Designing a Minibinder for a CRISPR-Associated Protein

A phenylalanine juts from a helix of the target, a CRISPR-associated protein from Bacteroidota, into the site where a 75-residue minibinder is modelled to sit. All structures and binding outcomes here are computed predictions, not measurements.

Target sequence: MLLNLSNHPSSSWPESQVKAATHQYQTVDDLPFPQINPEWDDDQIEQLAEEYEIKIRKINPQAVHLMGEMTFTFKLVNRLKSIGIPCIASTTERIATEDSNGNKTSVFQFVRFRTY

Starting binder: SSALSPEAFRDQYKILKIVMENMARDYEGTAAEALAAFRKFLKDAFGDRLSDDRLADLENKFDILWAEVKAAELQ

Backbone model:
């Protein structure tokens, strides 16, 4: 099972991303990304990362898809790696498209997972 | 010692590279604002464990990556 800790629930993922995740990890479960108060200091973010480490250890996922606020992400990735839980991120590319009215638009297409 | 060993820094850089890429993609603001936020992040995460040379190198890498990401978004 892949644990998705990001602001994008797995129900909103494109089909290619869901297929890549289920091919490697069988299932995907969501854990909402916490709101990081911009007034918090480093120690407060570290404490939240510890709370999430404890929670994630109990869940015992094969890996954590982790993308969000950089300080929390960095701290939690370090904590999870130290207890042997892999962390991954997704990459995307911008693809220019044309709608039925001839308007130029762009979509973001999933490319791959990348290991932390 | 207070400074990270070369091995410890290599391990941290693997994580930092992905963090920098995500920040460059997702950060809403100017290049100067993003660099200031990245500097604060490095100070909070590492304190005095990064030498001035390593700090300068990371900031330069962030600027290059920021420019590359923002150029790709304009295409």
């Amino acid at each position: 099972m892949l644990l998705n800790l990001s602001n994008h629930p797995s129900s909103s993922w494109p089909e290619s991303q869901v297929k890549a995740a289920t091919h490697q990890y069988q299932t995907v479960d969501d854990l909402p990304f916490p709101q990081i108060n911009p007034e918090w200091d480093d120690d407060q973010i570290e404490q939240l990362a510890e709370e999430y480490e404890i929670k994630i250890r109990k869940i015992n996922p094969q890996a954590v898809h982790l993308m969000g606020e950089m300080t929390f992400t960095f701290k939690l990735v370090n904590r999870l790696k130290s207890i042997g839980i892999p962390c991954i991120a997704s990459t995307t590319e911008r693809i220019a498209t044309e709608d039925s009215n001839g308007n130029k638009t762009s979509v973001f297409q999933f490319v791959r997972f990348r290991t932390y | 010692s207070s400074a990270l060993s070369p091995e410890a820094f290599r391990d941290q850089y693997k994580i930092l590279k992905i963090v920098m890429e995500n920040m460059a993609r997702d950060y809403e603001g100017t290049a100067a604002e993003a660099l200031a936020a990245f500097r604060k992040f490095l100070k909070d995460a590492f304190g005095d464990r990064l030498s001035d040379d390593r700090l300068a190198d990371l900031e330069n890498k962030f600027d290059i990556l920021w420019a590359e990401v923002k150029a790709a978004e304009l295409q």

At the start, the binder's first two helices meet the target around Phe74 and Met70. Helix 1 also reaches target Arg114 and Tyr116, while the end of helix 3 lies by target Arg94. Each trial mutates the best design so far and is compared with it, and only improvements are carried forward. Mutations always refer to the binder.

1. Is A45K predicted to be good or bad for binding? Result: Bad, by a wide margin. Binder Ala45, on helix 2, rests against target Phe74. With lysine there, the binder adopts a different pose, in which the new side chain forms a salt bridge with target Asp29 and hydrogen bonds with Thr27 and the Val28 backbone. Attractive new contacts can accompany a poorer design overall.

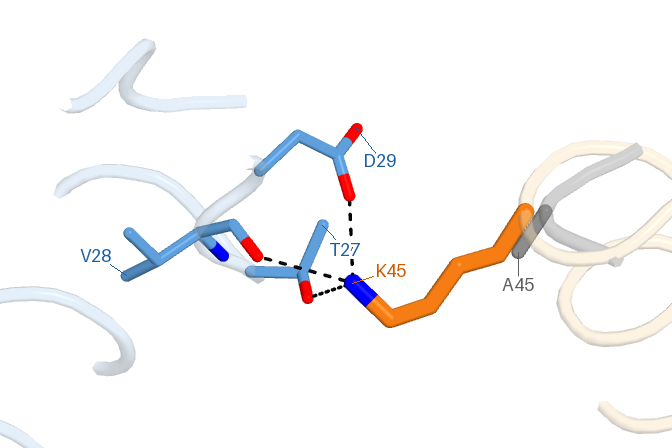
A45K with the old binder overlaid on the new pose, showing the old side chain in gray, the new one in orange, and target Thr27, Val28 and Asp29 in blue. Each close-up shows one of several predicted models, with close polar atoms joined by dashes; a bond that most other predictions lack is treated as absent in the text.

2. Is the predicted effect of Q12G/F41R/D44K on affinity enhancing, neutral or detrimental? Result: Strongly detrimental. Binder Gln12 and Phe41 normally both touch target Phe74, with Phe41 also covering Met70 and Thr71, while binder Asp44 adjoins target Asp42. The variant cannot be placed reliably. Putting arginine into a nonpolar patch is one plausible cause, but the three effects cannot be separated.

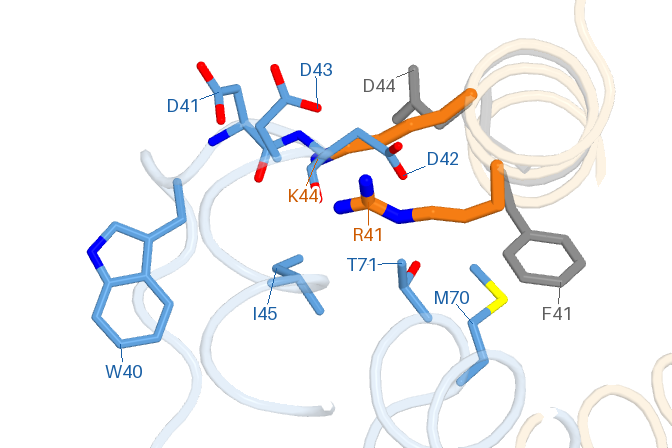
F41R and D44K overlaid on the earlier pose, near target Asp42, Met70 and Thr71.

3. With L74A, would the binder be expected to hold the target more firmly? Result: No, about as firmly as before. Binder Leu74, on helix 3, only grazes target Arg94, and alanine makes no lasting contact. Binder Ile15 also loses touch with target Lys81. Neither contact appears to contribute much.

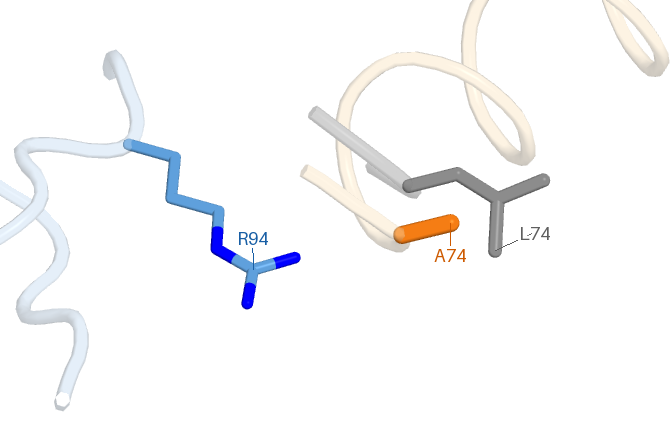
L74A beside target Arg94.

4. Does I18P hurt predicted binding? Result: Yes, severely. Binder Ile18 lies against target Arg114 and Tyr116, whereas the proline variant has no dependable pose. Proline lacks the backbone hydrogen that a helix uses for bonding, so it probably distorts helix 1 as well as removing the isoleucine's packing.

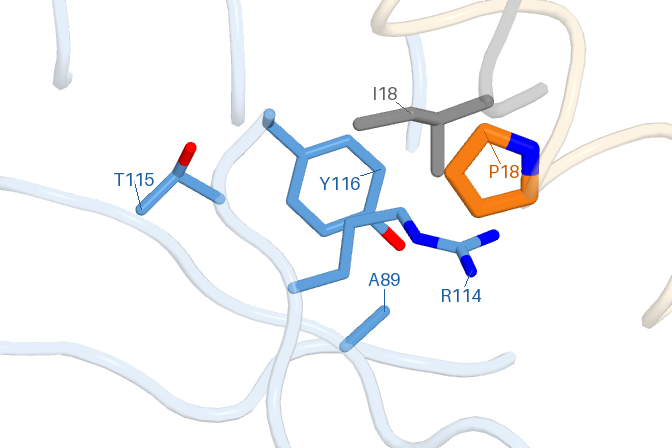
I18P with target Arg114 and Tyr116.

5. Is L16A/V19A/E73T predicted to make the binder stick better? Result: No, it makes binding much worse. Before the change, binder Leu16 touches target Phe74, binder Val19 touches target Met70, and binder Glu73 makes a backbone hydrogen bond to target Arg94. Afterwards the binder's placement is uncertain. Two alanines may leave the nonpolar face of helix 1 too sparse, though no mutation is tested alone.

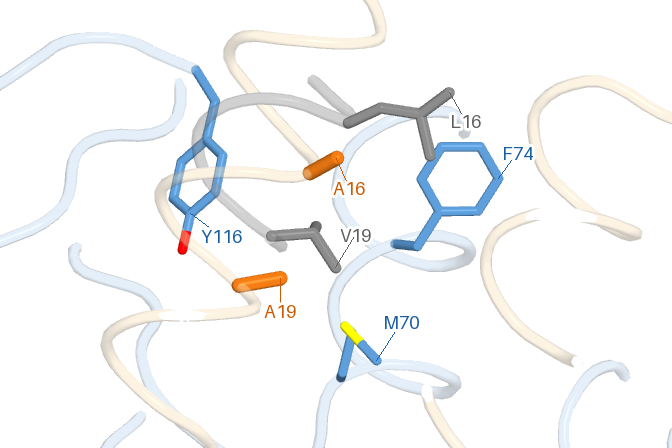
L16A and V19A with target Met70, Phe74 and Tyr116.

6. Good or bad for predicted binding: E21P/F41L/E73L? Result: Very bad. The mutations remove the binder glutamate that pairs with target Arg114, replace the ring covering target Met70, Thr71 and Phe74, and alter a residue beside target Arg94. No clear pose emerges. A proline within helix 1 is again a suspect, but the lost charge or ring could also matter.

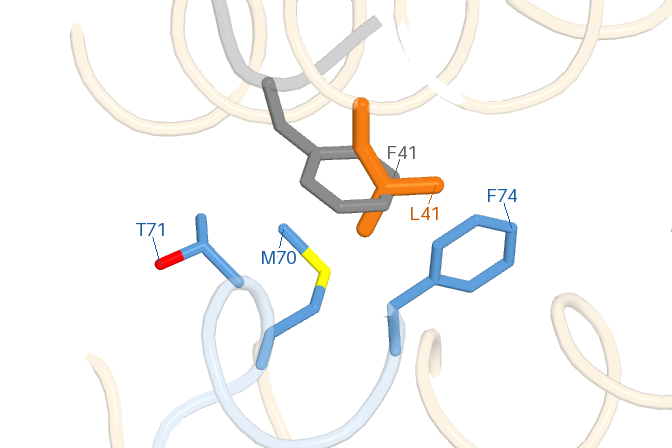
F41L with target Met70, Thr71 and Phe74.

7. How would you classify V19K/A45E/F46Y for modelled affinity: enhancing, neutral or detrimental? Result: Highly detrimental. Binder Val19 contacts target Met70, and binder Ala45 and Phe46 contact target Phe74. The variant brings two charges and a hydroxyl to this oily surface and finds no convincing position. The cost of stripping water from those groups may explain their joint effect.

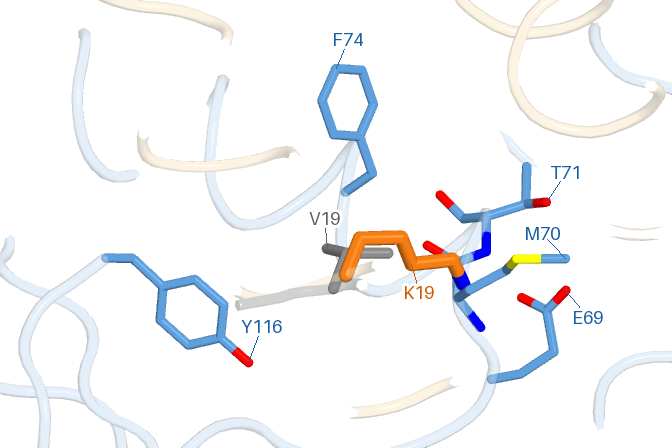
V19K overlaid on the earlier pose, near target Met70, Phe74 and Tyr116.

8. Had the binder carried A45L, would its predicted grip be firmer? Result: No, far weaker. Leucine keeps the alanine's contact with target Phe74 and adds one with target Lys75, so the contacts alone do not explain the drop. Possibly a branched, wholly nonpolar side chain fits poorly at this charged edge of the site.

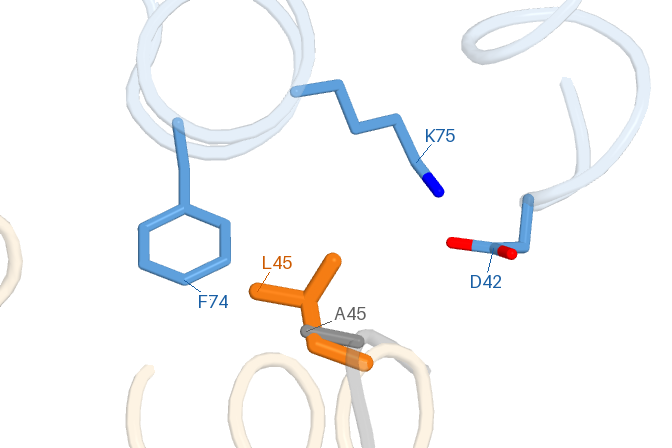
A45L with target Asp42, Phe74 and Lys75.

9. Is D44Y expected to hurt binding? Result: Yes, it hurts. Binder Asp44, on helix 2, sits close to the like charge of target Asp42. Tyrosine removes that apparent repulsion and keeps the contact. Binder Ile15 parts from target Lys81, but that also happens harmlessly in trial 3, so the cause remains unclear.

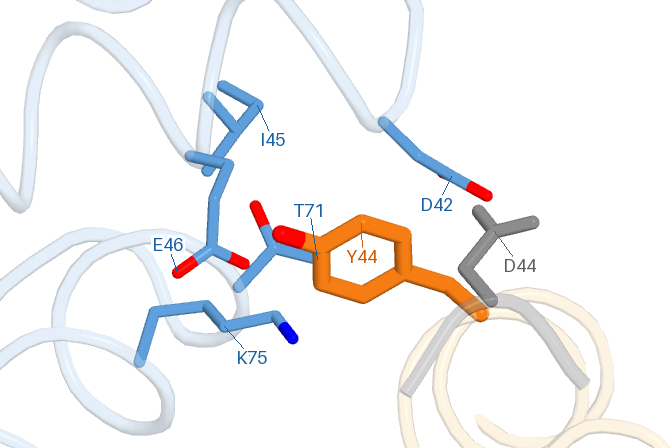
D44Y with target Asp42, Thr71 and Lys75.

10. Does N22Q make the modelled binder stick better? Result: Yes, it improves predicted binding. Binder Asn22, on helix 1, hydrogen-bonds to target Tyr116. Glutamine keeps that bond, adds another to the backbone of target Gly68, and leans against target Met67. One extra methylene apparently lets the same amide group reach more partners. N22Q is carried forward.

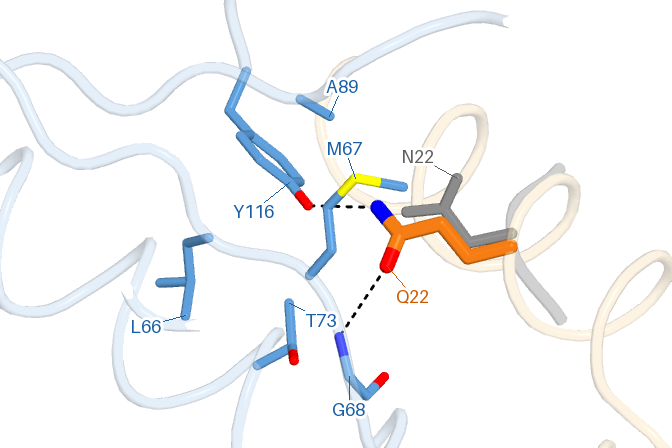
N22Q with target Met67, Gly68 and Tyr116.

11. Is Q12N good or bad for computed binding? Result: Bad, and markedly so. Binder Gln12, on helix 1, lies against target Phe74 and hydrogen-bonds to target Asn78. The shorter asparagine loses the bond and only brushes the ring, which suggests that reach matters here too. Elsewhere, binder Gln75 loses its backbone hydrogen bond to target Arg94.

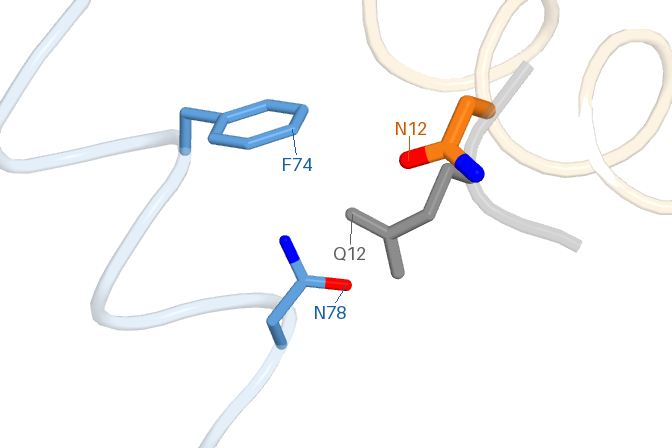
Q12N with target Phe74 and Asn78.

12. Is E21Q/F41V/F46L enhancing, neutral or detrimental for predicted affinity? Result: Sharply detrimental. At binder position 21, the salt bridge to target Arg114 becomes a hydrogen bond. Binder Val41 still meets target Met70 and Thr71 but no longer reaches Phe74, which binder Leu46 continues to touch. Lost charge pairing and reduced aromatic packing may both contribute.

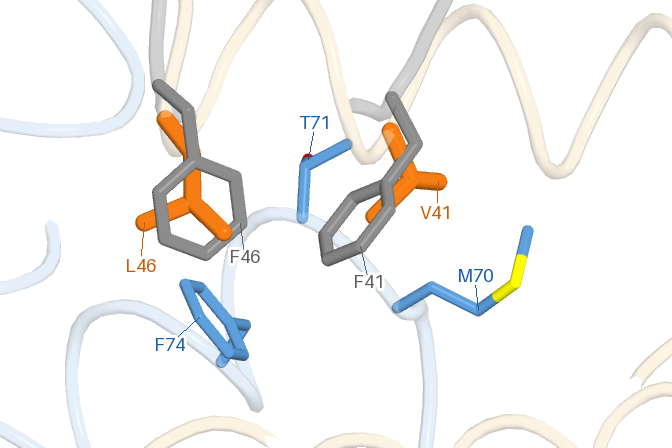
F41V and F46L with target Met70, Thr71 and Phe74.

13. Would a binder with V19L/A45Q/A72Q be predicted to hold on more firmly? Result: Yes, more firmly. Where binder Val19 contacts only target Met70, leucine also reaches Thr73, Phe74 and Tyr116. Binder Gln45 stays against target Phe74 and adds hydrogen bonds to Asp42 and Lys75, while binder position 72 keeps its backbone bond to target Arg94. Binder Phe38 now meets target Met70, and binder Asp44 stops pressing on target Asp42. Fuller nonpolar packing and a polar partner for the charged edge are both plausible gains, though neither is isolated. All three mutations join N22Q in the best design so far.

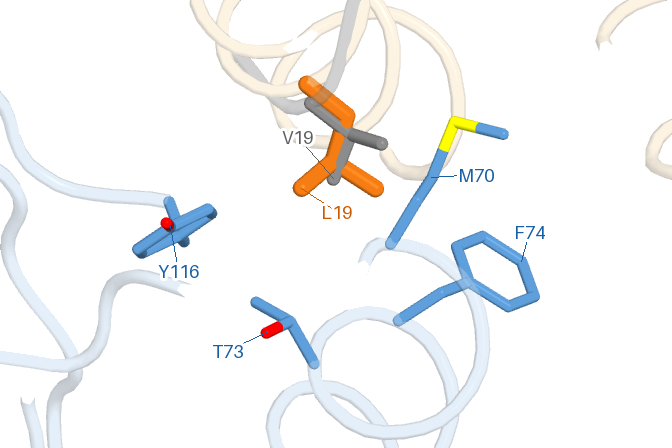
V19L with target Met70, Thr73, Phe74 and Tyr116.

14. Does L19M hurt modelled binding? Result: No, binding is essentially unchanged. Methionine retains the contacts with target Met70 and Phe74 but gives up Thr73 and Tyr116, and binder Gln72 loses its backbone bond to target Arg94. A flexible nonpolar side chain of similar size seems an adequate substitute. With no gain, leucine stays.

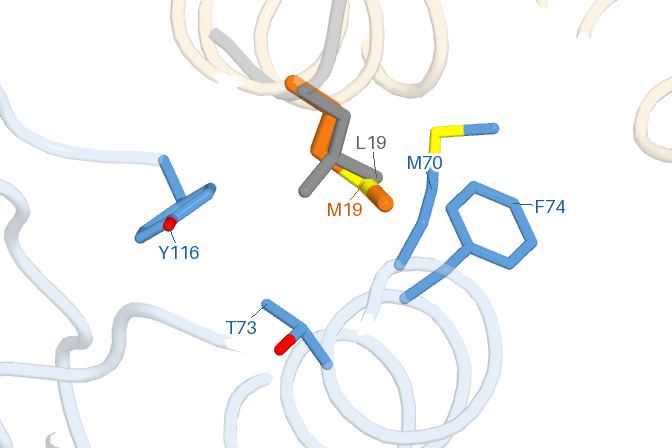
L19M with target Met70, Thr73, Phe74 and Tyr116.

15. Should we expect K14Y/L16Y/E73Q to make the binder stick better? Result: No, predicted binding is far worse. Binder Lys14 and Glu73 only skim target Tyr116 and Arg94, respectively, whereas binder Leu16 sits against target Phe74. The variant has no trustworthy pose. A larger, more polar ring at position 16 might crowd the interface, but the other mutations cannot be excluded.

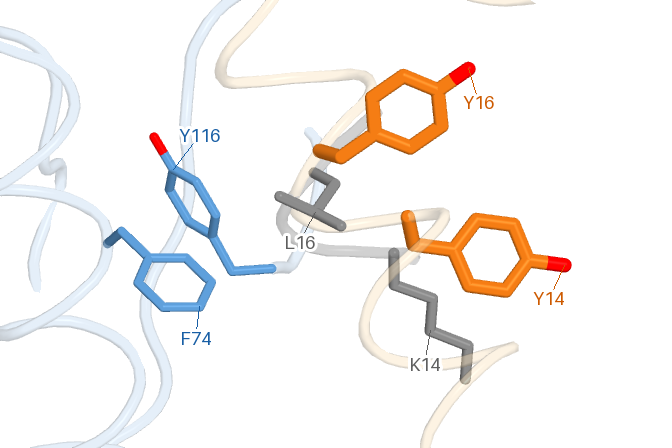
K14Y and L16Y overlaid on the earlier pose, with target Phe74 and Tyr116.

16. Good or bad for predicted binding: D11M? Result: Neither good nor bad. At binder position 11, on helix 1, neither aspartate nor methionine keeps a consistent contact with the target. Extra nonpolar surface presumably earns nothing without a partner, and the mutation is not kept.

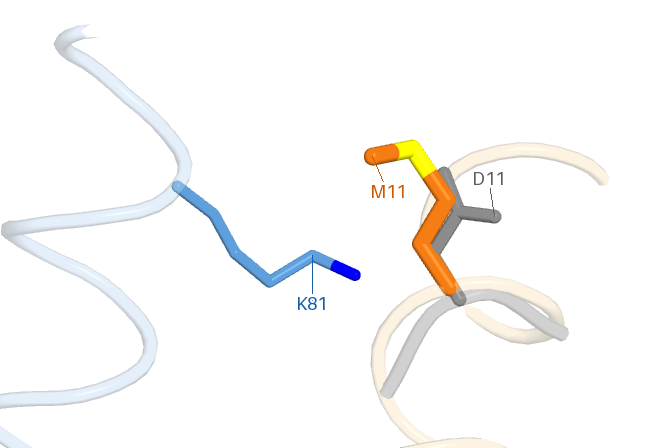
D11M with target Lys81.

17. Would you class the computed effect of Q75S on affinity as enhancing, neutral or detrimental? Result: Neutral. Gln75, the binder's terminal residue, makes a backbone hydrogen bond to target Arg94, while serine has no persistent contact. A bond at a chain end, where fraying is common, may be worth little. Glutamine stays.

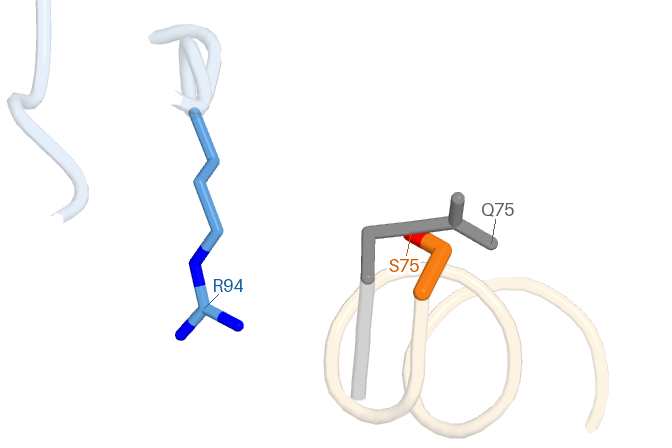
Q75S with target Arg94.

18. With I15M/L19V/R25G, would the predicted hold on the target be firmer? Result: No, much less firm. Binder Met15 keeps the isoleucine's contacts with target Phe74, Val77 and Tyr116 and adds Asn78 and Lys81. Binder Val19, however, touches only target Phe74, and binder Gly25 loses the arginine's glancing contacts with target Thr92 and Phe108. Binder Gln12 and Phe38 lose their packing against target Phe74 and Met70, respectively, while binder Asp44 and Gln45 settle against target Asp42 and Lys75. Poorer coverage of target Met70 and a helix-loosening glycine may outweigh the added contacts.

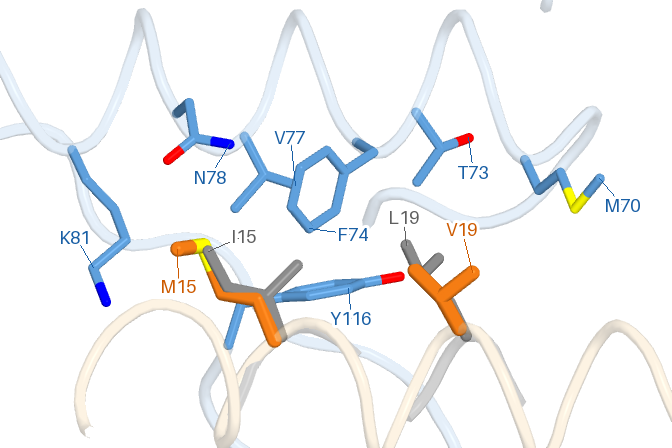
I15M and L19V with target Met70, Phe74, Val77 and Tyr116.

The best design overall is that of trial 13, carrying V19L/N22Q/A45Q/A72Q. It is predicted to bind far better than the starting binder, and its interface is modelled with confidence.

Final binder: SSALSPEAFRDQYKILKILMEQMARDYEGTAAEALAAFRKFLKDQFGDRLSDDRLADLENKFDILWAEVKAQELQ

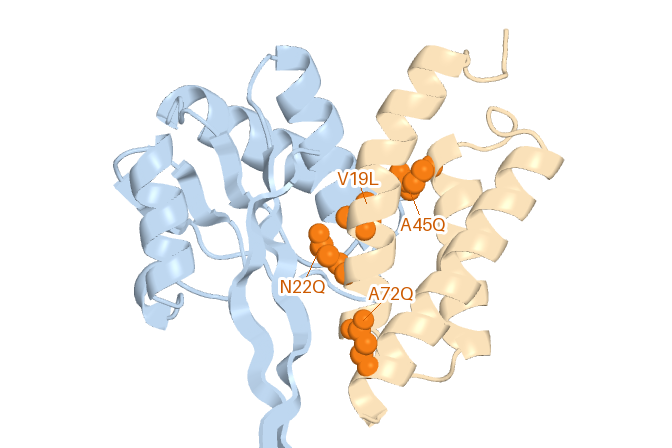
The whole final complex, with the target pale blue, the binder pale orange, and the side chains of V19L/N22Q/A45Q/A72Q as orange spheres.

What does this target want from a binder? The predictions favor a nonpolar face wrapped around target Phe74 and Met70 and extending to Tyr116. Binder helix 1 supplies Ile15, Leu16, Ile18, Leu19 and Met23, and helix 2 supplies the rings of Phe38, Phe41 and Phe46. At binder position 19, leucine and methionine serve about equally well.

Around that core, the predictions favor polar side chains long enough to reach their partners. Glutamine outperforms asparagine at binder position 12, facing target Asn78, and at position 22, facing target Met67 and Tyr116. Binder Glu21 pairs with target Arg114, and binder Gln45 bridges target Asp42 and Lys75, although support for these two comes only from combined mutations. Binder positions 11, 74 and 75 each tolerate the one substitution tried.

The predictions argue against proline in helix 1, lysine or leucine at binder position 45, and tyrosine at binder position 44. They also disfavor combinations that shrink the binder's central nonpolar side chains or replace them with charges against target Met70 and Phe74.